# Mutating a minibinder against Treponema SurE

The target was the 5'-nucleotidase SurE from Treponema.

Target sequence: MRILLTNDDGYQAAGIRALHAALKAAPEGYGVTVVAPDRDRSAVSHGITTLEPVTVKEVEPGIWSCSGTPVDCVNRALRQVCVGTPPDVVVSGINEGENLGTDIVFSGTVAAARQAVMYGIAGIAASLLPVSDFGTGCRFQALARFVARHVRALAALSSEDVLVNINARSAQAYARACYARVARRIYEERGAVRQAGLAHVFEYQGGAAHTGAVQDSDWAVVMRGDIAITLVYAQPVSMPPVLPLPDFAF

Starting minibinder: MKIYATLTYEGKLMKDVEYLRFAKLDVNDPDVDDDDPDDVKIYAVFKDKDGNYYYLARSGNLRKLEQQ

Predicted structure:
Amino acid sequence: MRILLTNDDGYQAAGIRALHAALKAAPEGYGVTVVAPDRDRSAVSHGITTLEPVTVKEVEPGIWSCSGTPVDCVNRALRQVCVGTPPDVVVSGINEGENLGTDIVFSGTVAAARQAVMYGIAGIAASLLPVSDFGTGCRFQALARFVARHVRALAALSSEDVLVNINARSAQAYARACYARVARRIYEERGAVRQAGLAHVFEYQGGAAHTGAVQDSDWAVVMRGDIAITLVYAQPVSMPPVLPLPDFAF
Amino acid sequence: MKIYATLTYEGKLMKDVEYLRFAKLDVNDPDVDDDDPDDVKIYAVFKDKDGNYYYLARSGNLRKLEQQ
């Protein structure tokens, strides 16, 4: 099995280093290639680079830096770095910070897995909610071992149009992994607006998030200390109409 | 940023429950292996509108923290 590793935190980030080490130590002898951003690319969603060149550079044997987004990393891996040896699975992570519920929409970590699935390659995203120091600090090793031990089985859960999204809180060990639904989160922005000449400047000063924490939601599973596994459609799906169209004028 | 959740307590939905922090708690949790040094009693802690405190047990059940 050949594995492409990427992330949105950058190729030097602790989460991807822990996952890379766990996969390289696996007795299955996986072929592992890293293509990951040269710096933090958080909150880029499914962004792609079209207005400037994208550069990839082998910084260590089998480890490539990329000047673009997580999606650019996947595209450069599939079209250049791994063209003769295509991966069987793309694993994006382990992200420092959770990517669950509604937040999946904004995640470059998840977007890399989505990009893989859109090209017919199994896609797995993994993210870690910090716990130490009351919401800071991450211990990646336990989740990295879980992903590395089960990567073949996790890849098999990724089928046509489905990515596998994994979240856990930081812990030294986990008791179980559970299927979970995507939690709905509603954000309330707070900040100040000021005028500086012709400019209107918004300064973010915090906010609130409201989470529907049904027991089988990804947020609830993670918050109790279990590994949440969520099967997410890679592409938007249409809902069948339930109302007739109104009489539009033209 | 403050985080609020809708959680189940004793079979009933509680809305607008504030997530506060993770904390190490000295509680009896049968789903924690006390002999495993890696199985640490760290829990998500919540506060309701009445000022009561809760933790989310390893089972997924919300449990009330004892007040003095």

All structures and outcomes here were computed by a prediction model, not measured in an assay.

## I3T+T8L+Y19F

In the binder's first strand, I3 grazed target R185, A209, T211 and W219, while T8 had no steady partner. Y19, in strand 3, rested against target M223.

The variant was predicted to bind better and became the running best. T3 stayed peripheral and F19 kept M223, while L8 reached target Q215 and binder L7 settled against W219. The added nonpolar packing may explain the gain, though no single mutation can be credited.

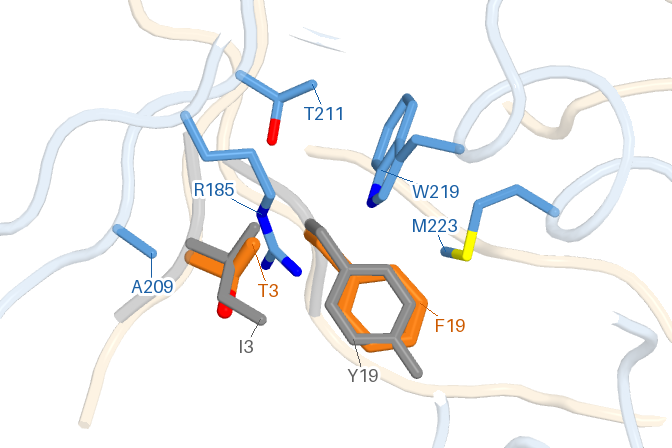
I3T and Y19F near target R185, A209, T211, W219 and M223, with old side chains gray, new ones orange and target residues blue. Each close-up shows one of several predicted models, with close polar atoms joined by dashes; some don't hold up in repeat predictions, and the text doesn't count them.

## V40F

V40, in a binder loop, only brushed target Q172.

With phenylalanine there, the modelled interaction got stronger, and the mutation joined the running best. F40 lay against target A173, Y174 and A175, suggesting that the ring covered a surface valine was too short to reach. Binder K24 also met target F134 and binder D39 met A171, while binder D38 left Q172.

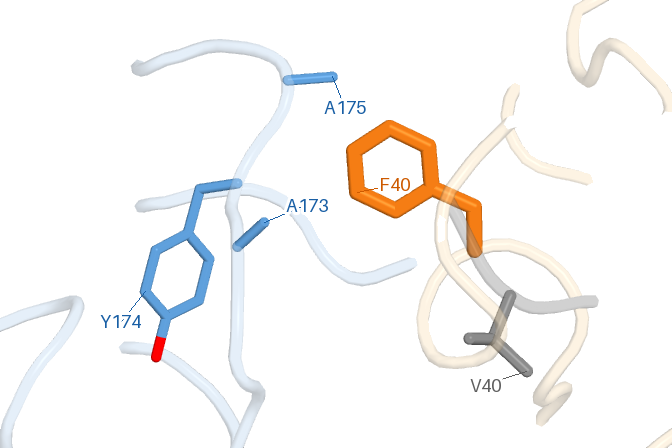
V40F beside target A173, Y174 and A175, with the old binder laid onto the new pose.

## A5L+K24T+S59T

Binder A5, in strand 1, sat against target W219, and K24, in strand 3, against F134. Loop residue S59 skimmed target R224.

This combination was predicted to bind worse. L5 shifted to target T211 and A213, T24 lost F134, and binder L7 and F46 both came off W219. T59 gained a backbone hydrogen bond to target Q215, which apparently could not repay the lost packing around the aromatic rings.

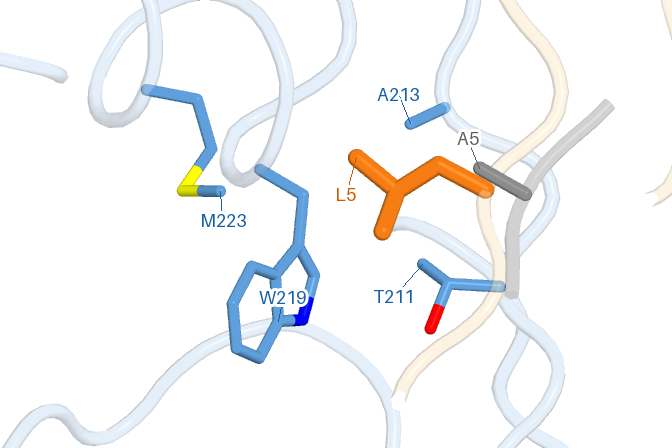
A5L with target T211, A213, W219 and M223.

## M1L+K24F+I42Y

The binder's N-terminal M1 lay across target Y187, G207 and A208. K24 and strand 4's I42 both contacted target F134, and I42's backbone hydrogen-bonded to R169.

Predicted binding was far worse, and the binder could not be placed reliably. Two larger rings near F134 may have crowded the site, but there were no dependable contacts to confirm this.

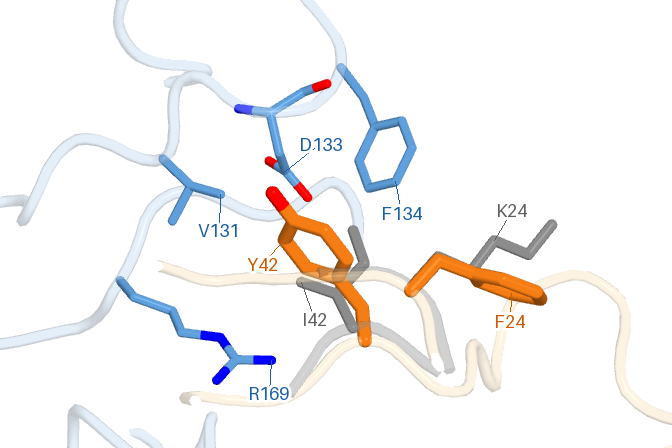
I42Y and K24F laid onto the earlier pose, near target V131, D133, F134 and R169.

## D16N+L56Q+R58K

Binder loop residue D16 grazed target H210, and L56, in strand 5, leaned on M223 and R224. Binder R58 contacted target G225 and hydrogen-bonded to R224's backbone, close to the like charge of R169.

The modelled interaction weakened. Q56 kept its packing and added hydrogen bonds to the backbone of target A220 and R224. K58 lost G225 without relieving the charge pairing, and N16 stayed marginal. Taking a polar amide out of water may have cost more than its new bonds returned.

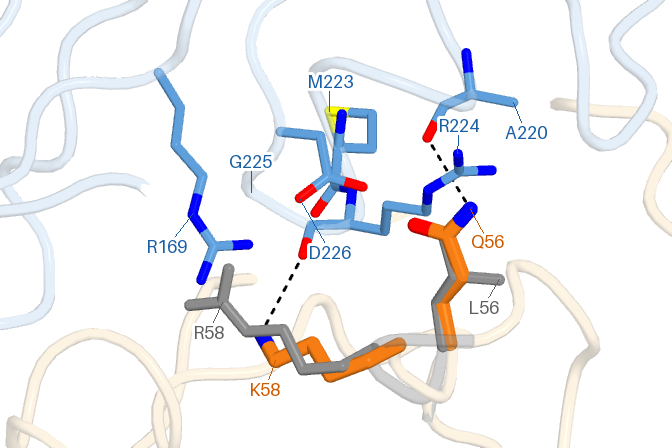
R58K and L56Q among target R169, A220, M223, R224 and G225.

## L8Y+F22N+F40L

Binder F22, in strand 3, nestled among target L129, V131, R169 and M223. L8 contacted target Q215, and F40 covered A173 through A175.

These mutations were predicted to be severely damaging, leaving no trustworthy bound arrangement. A small polar asparagine would plausibly suit F22's largely greasy site poorly, although F40's ring disappeared at the same time.

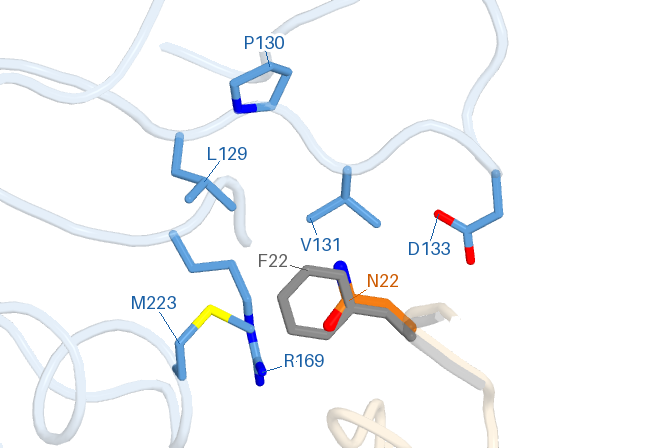
F22N with target L129, V131, R169 and M223.

## M1Y+F22K+F40Y

This variant changed the binder's M1, beside target Y187, along with F22 at the L129 and V131 patch and F40 at the Y174 loop.

It was predicted to bind far more weakly, and its placement was uncertain. Lysine is a reasonable suspect, since it would bring a positive charge into nonpolar surroundings next to target R169, but the tyrosines may have contributed.

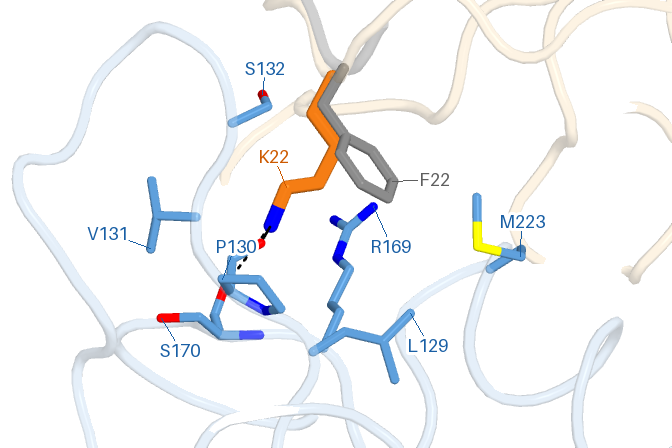
F22K near target L129, V131, R169 and M223.

## L7I+F46K+L56E

Binder L7 and F46, from strands 1 and 4, both pressed against target W219. L56 met M223 and R224 on the same target helix.

The modelled interaction became much weaker, with no reliable docking. Replacing hydrophobic side chains with charged ones probably spoiled the face covering this helix, even though glutamate could in principle pair with R224.

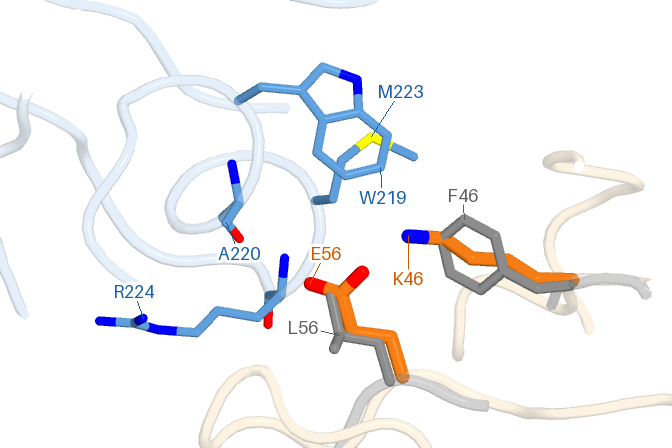
L56E and F46K laid onto the earlier pose, beside target W219, A220, M223 and R224.

## M1F

Binder M1, which lay against target Y187, G207 and A208, was mutated alone.

Phenylalanine was predicted to be tolerated, with essentially no change, so the running best kept methionine. F1 retained those partners and added target A209. A chain end may be flexible enough to accommodate a ring without gaining much from it.

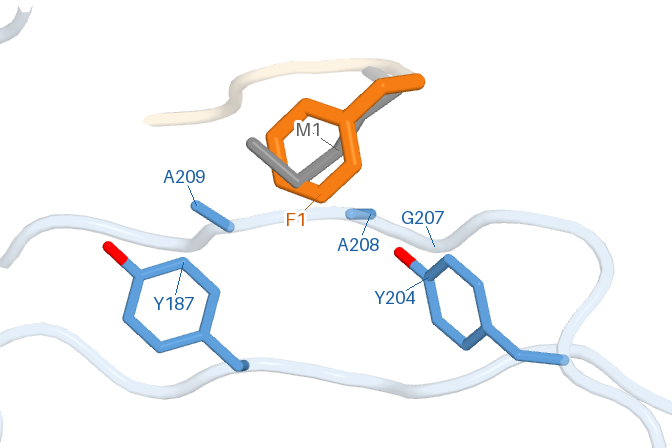
M1F with target Y187, G207, A208 and A209.

## L8A+D39G+I42A

Binder L8 met target Q215, and I42 met F134. Loop residue D39 contacted target A171 and Q172, hydrogen-bonding to the latter's backbone.

The variant was predicted to bind more weakly. A8 scarcely reached Q215 and G39 lost the aspartate's contacts, whereas A42 kept both F134 and its backbone bond to target R169. The losses at positions 8 and 39, perhaps with a floppier loop, seem to have outweighed binder F22's new contacts with target D133 and F134.

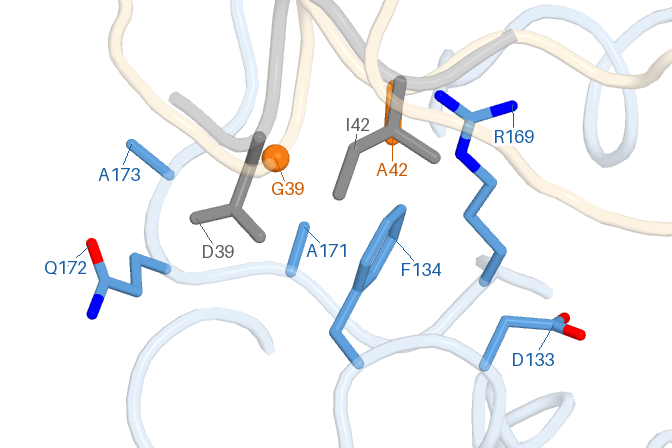
D39G and I42A near target F134, R169, A171 and Q172.

## Y4R+A5L+A23S

Binder Y4 lay over target A208 and H210 while pairing its backbone with A209 and T211. A5 contacted target W219, and A23, in strand 3, had no consistent partner.

Predicted binding fell sharply. R4 kept its backbone bonds and H210 but lost A208, L5 still met W219, and S23 brushed target F134. Binder K2 lost its backbone hydrogen bonds to target G207 and A209, suggesting that the strand pairing had frayed at one end.

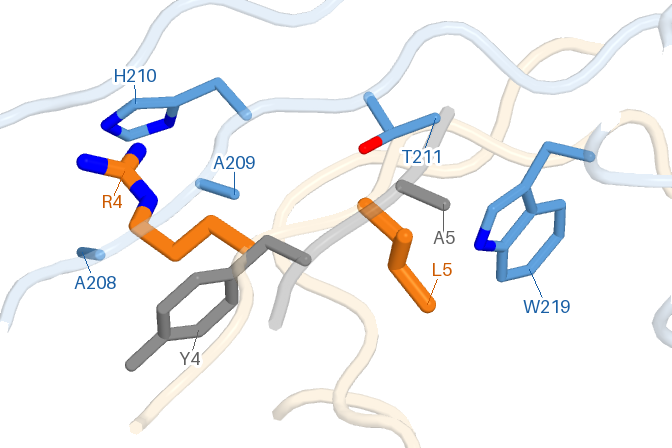
Y4R and A5L along target A208 through T211, with W219.

## A5N+A44W+L56M

Binder A44, in strand 4, lightly touched target R169 and M223. A5 faced target W219, and L56 rested on M223 and R224.

The trio was predicted to bind far worse, and no dependable complex emerged. Tryptophan may have been too bulky for the space at position 44, though its effect cannot be separated from the others.

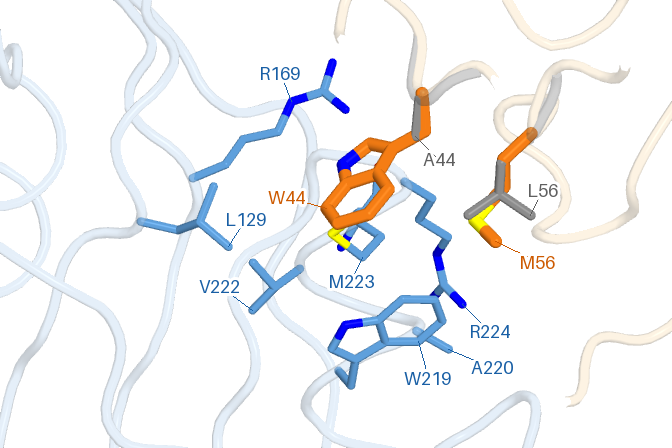
A44W and L56M laid onto the earlier pose, near target R169, W219, M223 and R224.

## Y4L+A5L+F22L

In the running best, Y4 covered target A208 and H210, A5 met W219, and F22 occupied the patch around L129.

Together the leucines were predicted to be damaging. L4 preserved the backbone pairing but lost A208, and L22 held target V131, R169 and M223 but not L129. L5 added target T211 and A213, while binder L7 left W219. Leucine may have preserved hydrophobicity without matching the reach of the rings.

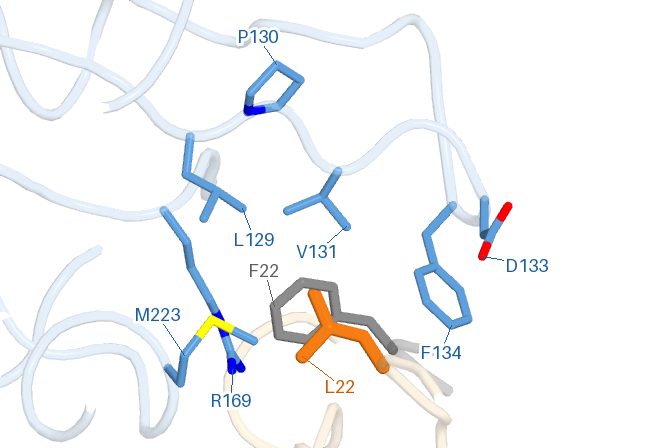
F22L among target L129, V131, R169 and M223.

## A5L+F22R+F40A

These binder positions faced separate target patches: A5 at W219, F22 at L129, V131, R169 and M223, and F40 at A173 through A175.

The modelled interaction was much weaker, and the binding geometry remained unresolved. Arginine could have repelled target R169, while alanine probably gave up the loop coverage that F40 provided.

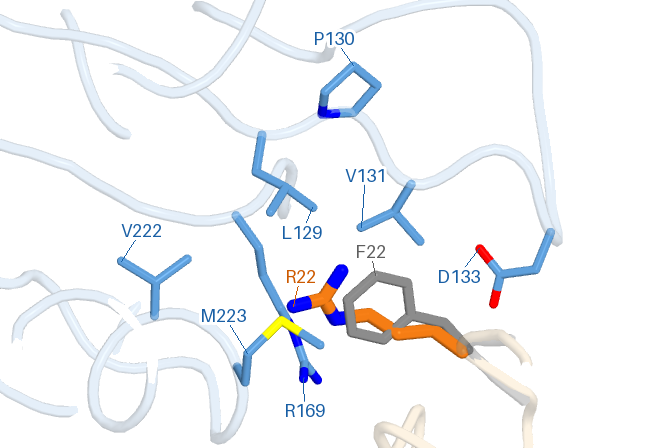
F22R laid onto the earlier pose, with target L129, V131, R169 and M223.

## L13Y+P37I+A57E

Binder L13 in strand 2, P37 in a loop and A57 in strand 5 made glancing contact with target A213, A173 and R224, respectively.

Predicted binding was about the same, and the running best stood. Y13 settled against A213, but binder T6 lost its backbone bond to that residue, so the effects may have cancelled. I37 and E57 stayed at the fringe.

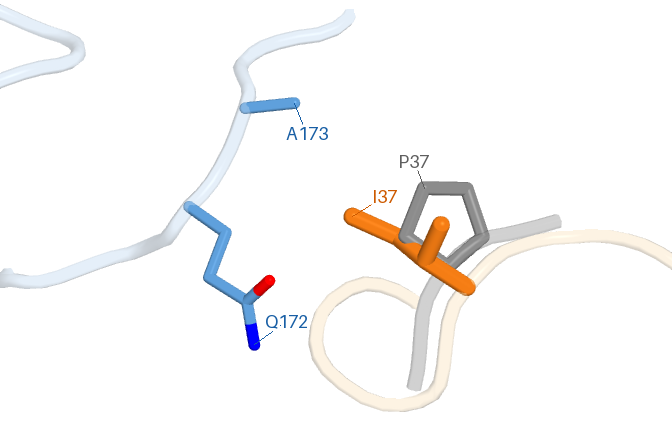
P37I beside target Q172 and A173.

## M1L

Leucine alone replaced binder M1, the neighbor of target Y187, G207 and A208.

The modelled interaction hardly changed, and methionine stayed. L1 kept G207 and A208 but lost Y187, suggesting that this contact was dispensable. The large predicted loss with M1L+K24F+I42Y therefore more likely involved K24F, I42Y or both.

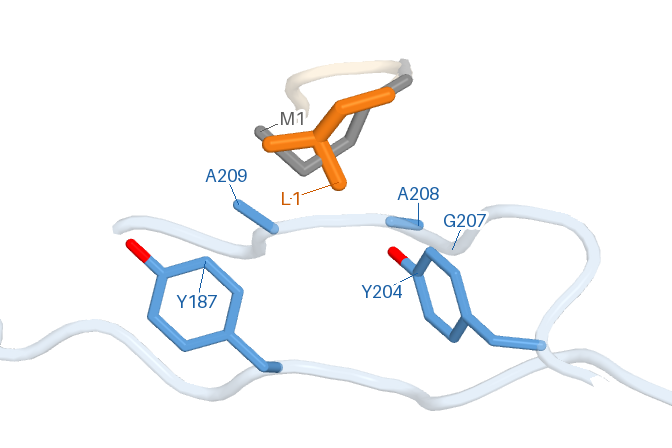
M1L near target Y187, G207 and A208.

## F46M

Binder F46 set its ring against target W219 from strand 4.

With methionine, the design was predicted to bind worse. M46 only grazed W219, and binder D39 lost its hold on target A171 and Q172. A flexible side chain, although hydrophobic, apparently could not replace the broad contact between aromatic rings.

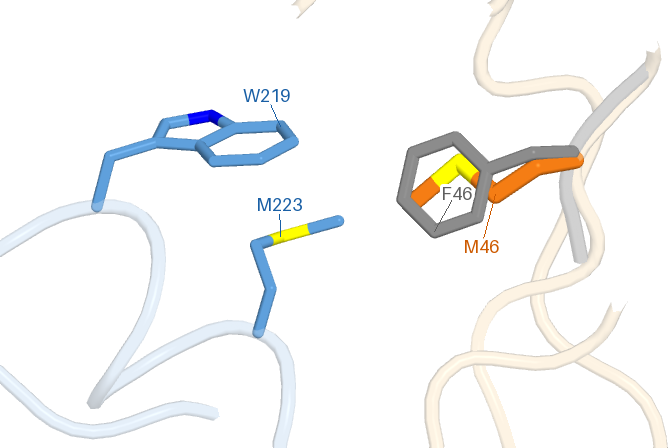
F46M with target W219 and M223.

## The final design: I3T+T8L+Y19F+V40F

The overall best carried I3T+T8L+Y19F+V40F. It was predicted to bind far more tightly than the start, with a confidently modelled interface.

Final sequence: MKTYATLLYEGKLMKDVEFLRFAKLDVNDPDVDDDDPDDFKIYAVFKDKDGNYYYLARSGNLRKLEQQ

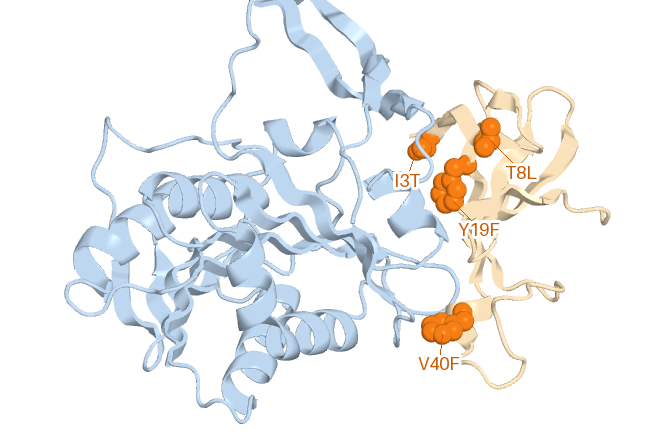
The final complex, with the target pale blue, the binder pale orange and side chains that differ from the start as orange spheres.

## What SurE wants from a binder

The predictions favor a binder strand whose K2, Y4 and T6 pair their backbones with target G207, A209, T211 and A213, supported by hydrophobic packing. Phenylalanine has the clearest support at binder position 40, against target A173 through A175, and at 46, against W219. Combined mutations also argue for keeping binder F22 in the L129 and V131 patch, Y4 over A208 and H210, L56 against M223 and R224, and L8 beside Q215.

Binder position 1 accepted other hydrophobic residues, and peripheral positions 13, 37 and 57 tolerated a joint change. The predictions discourage polar or charged residues at 22, 46 and 56, and larger ones at 5 and 44, although each of those warnings comes from mutations made in combination.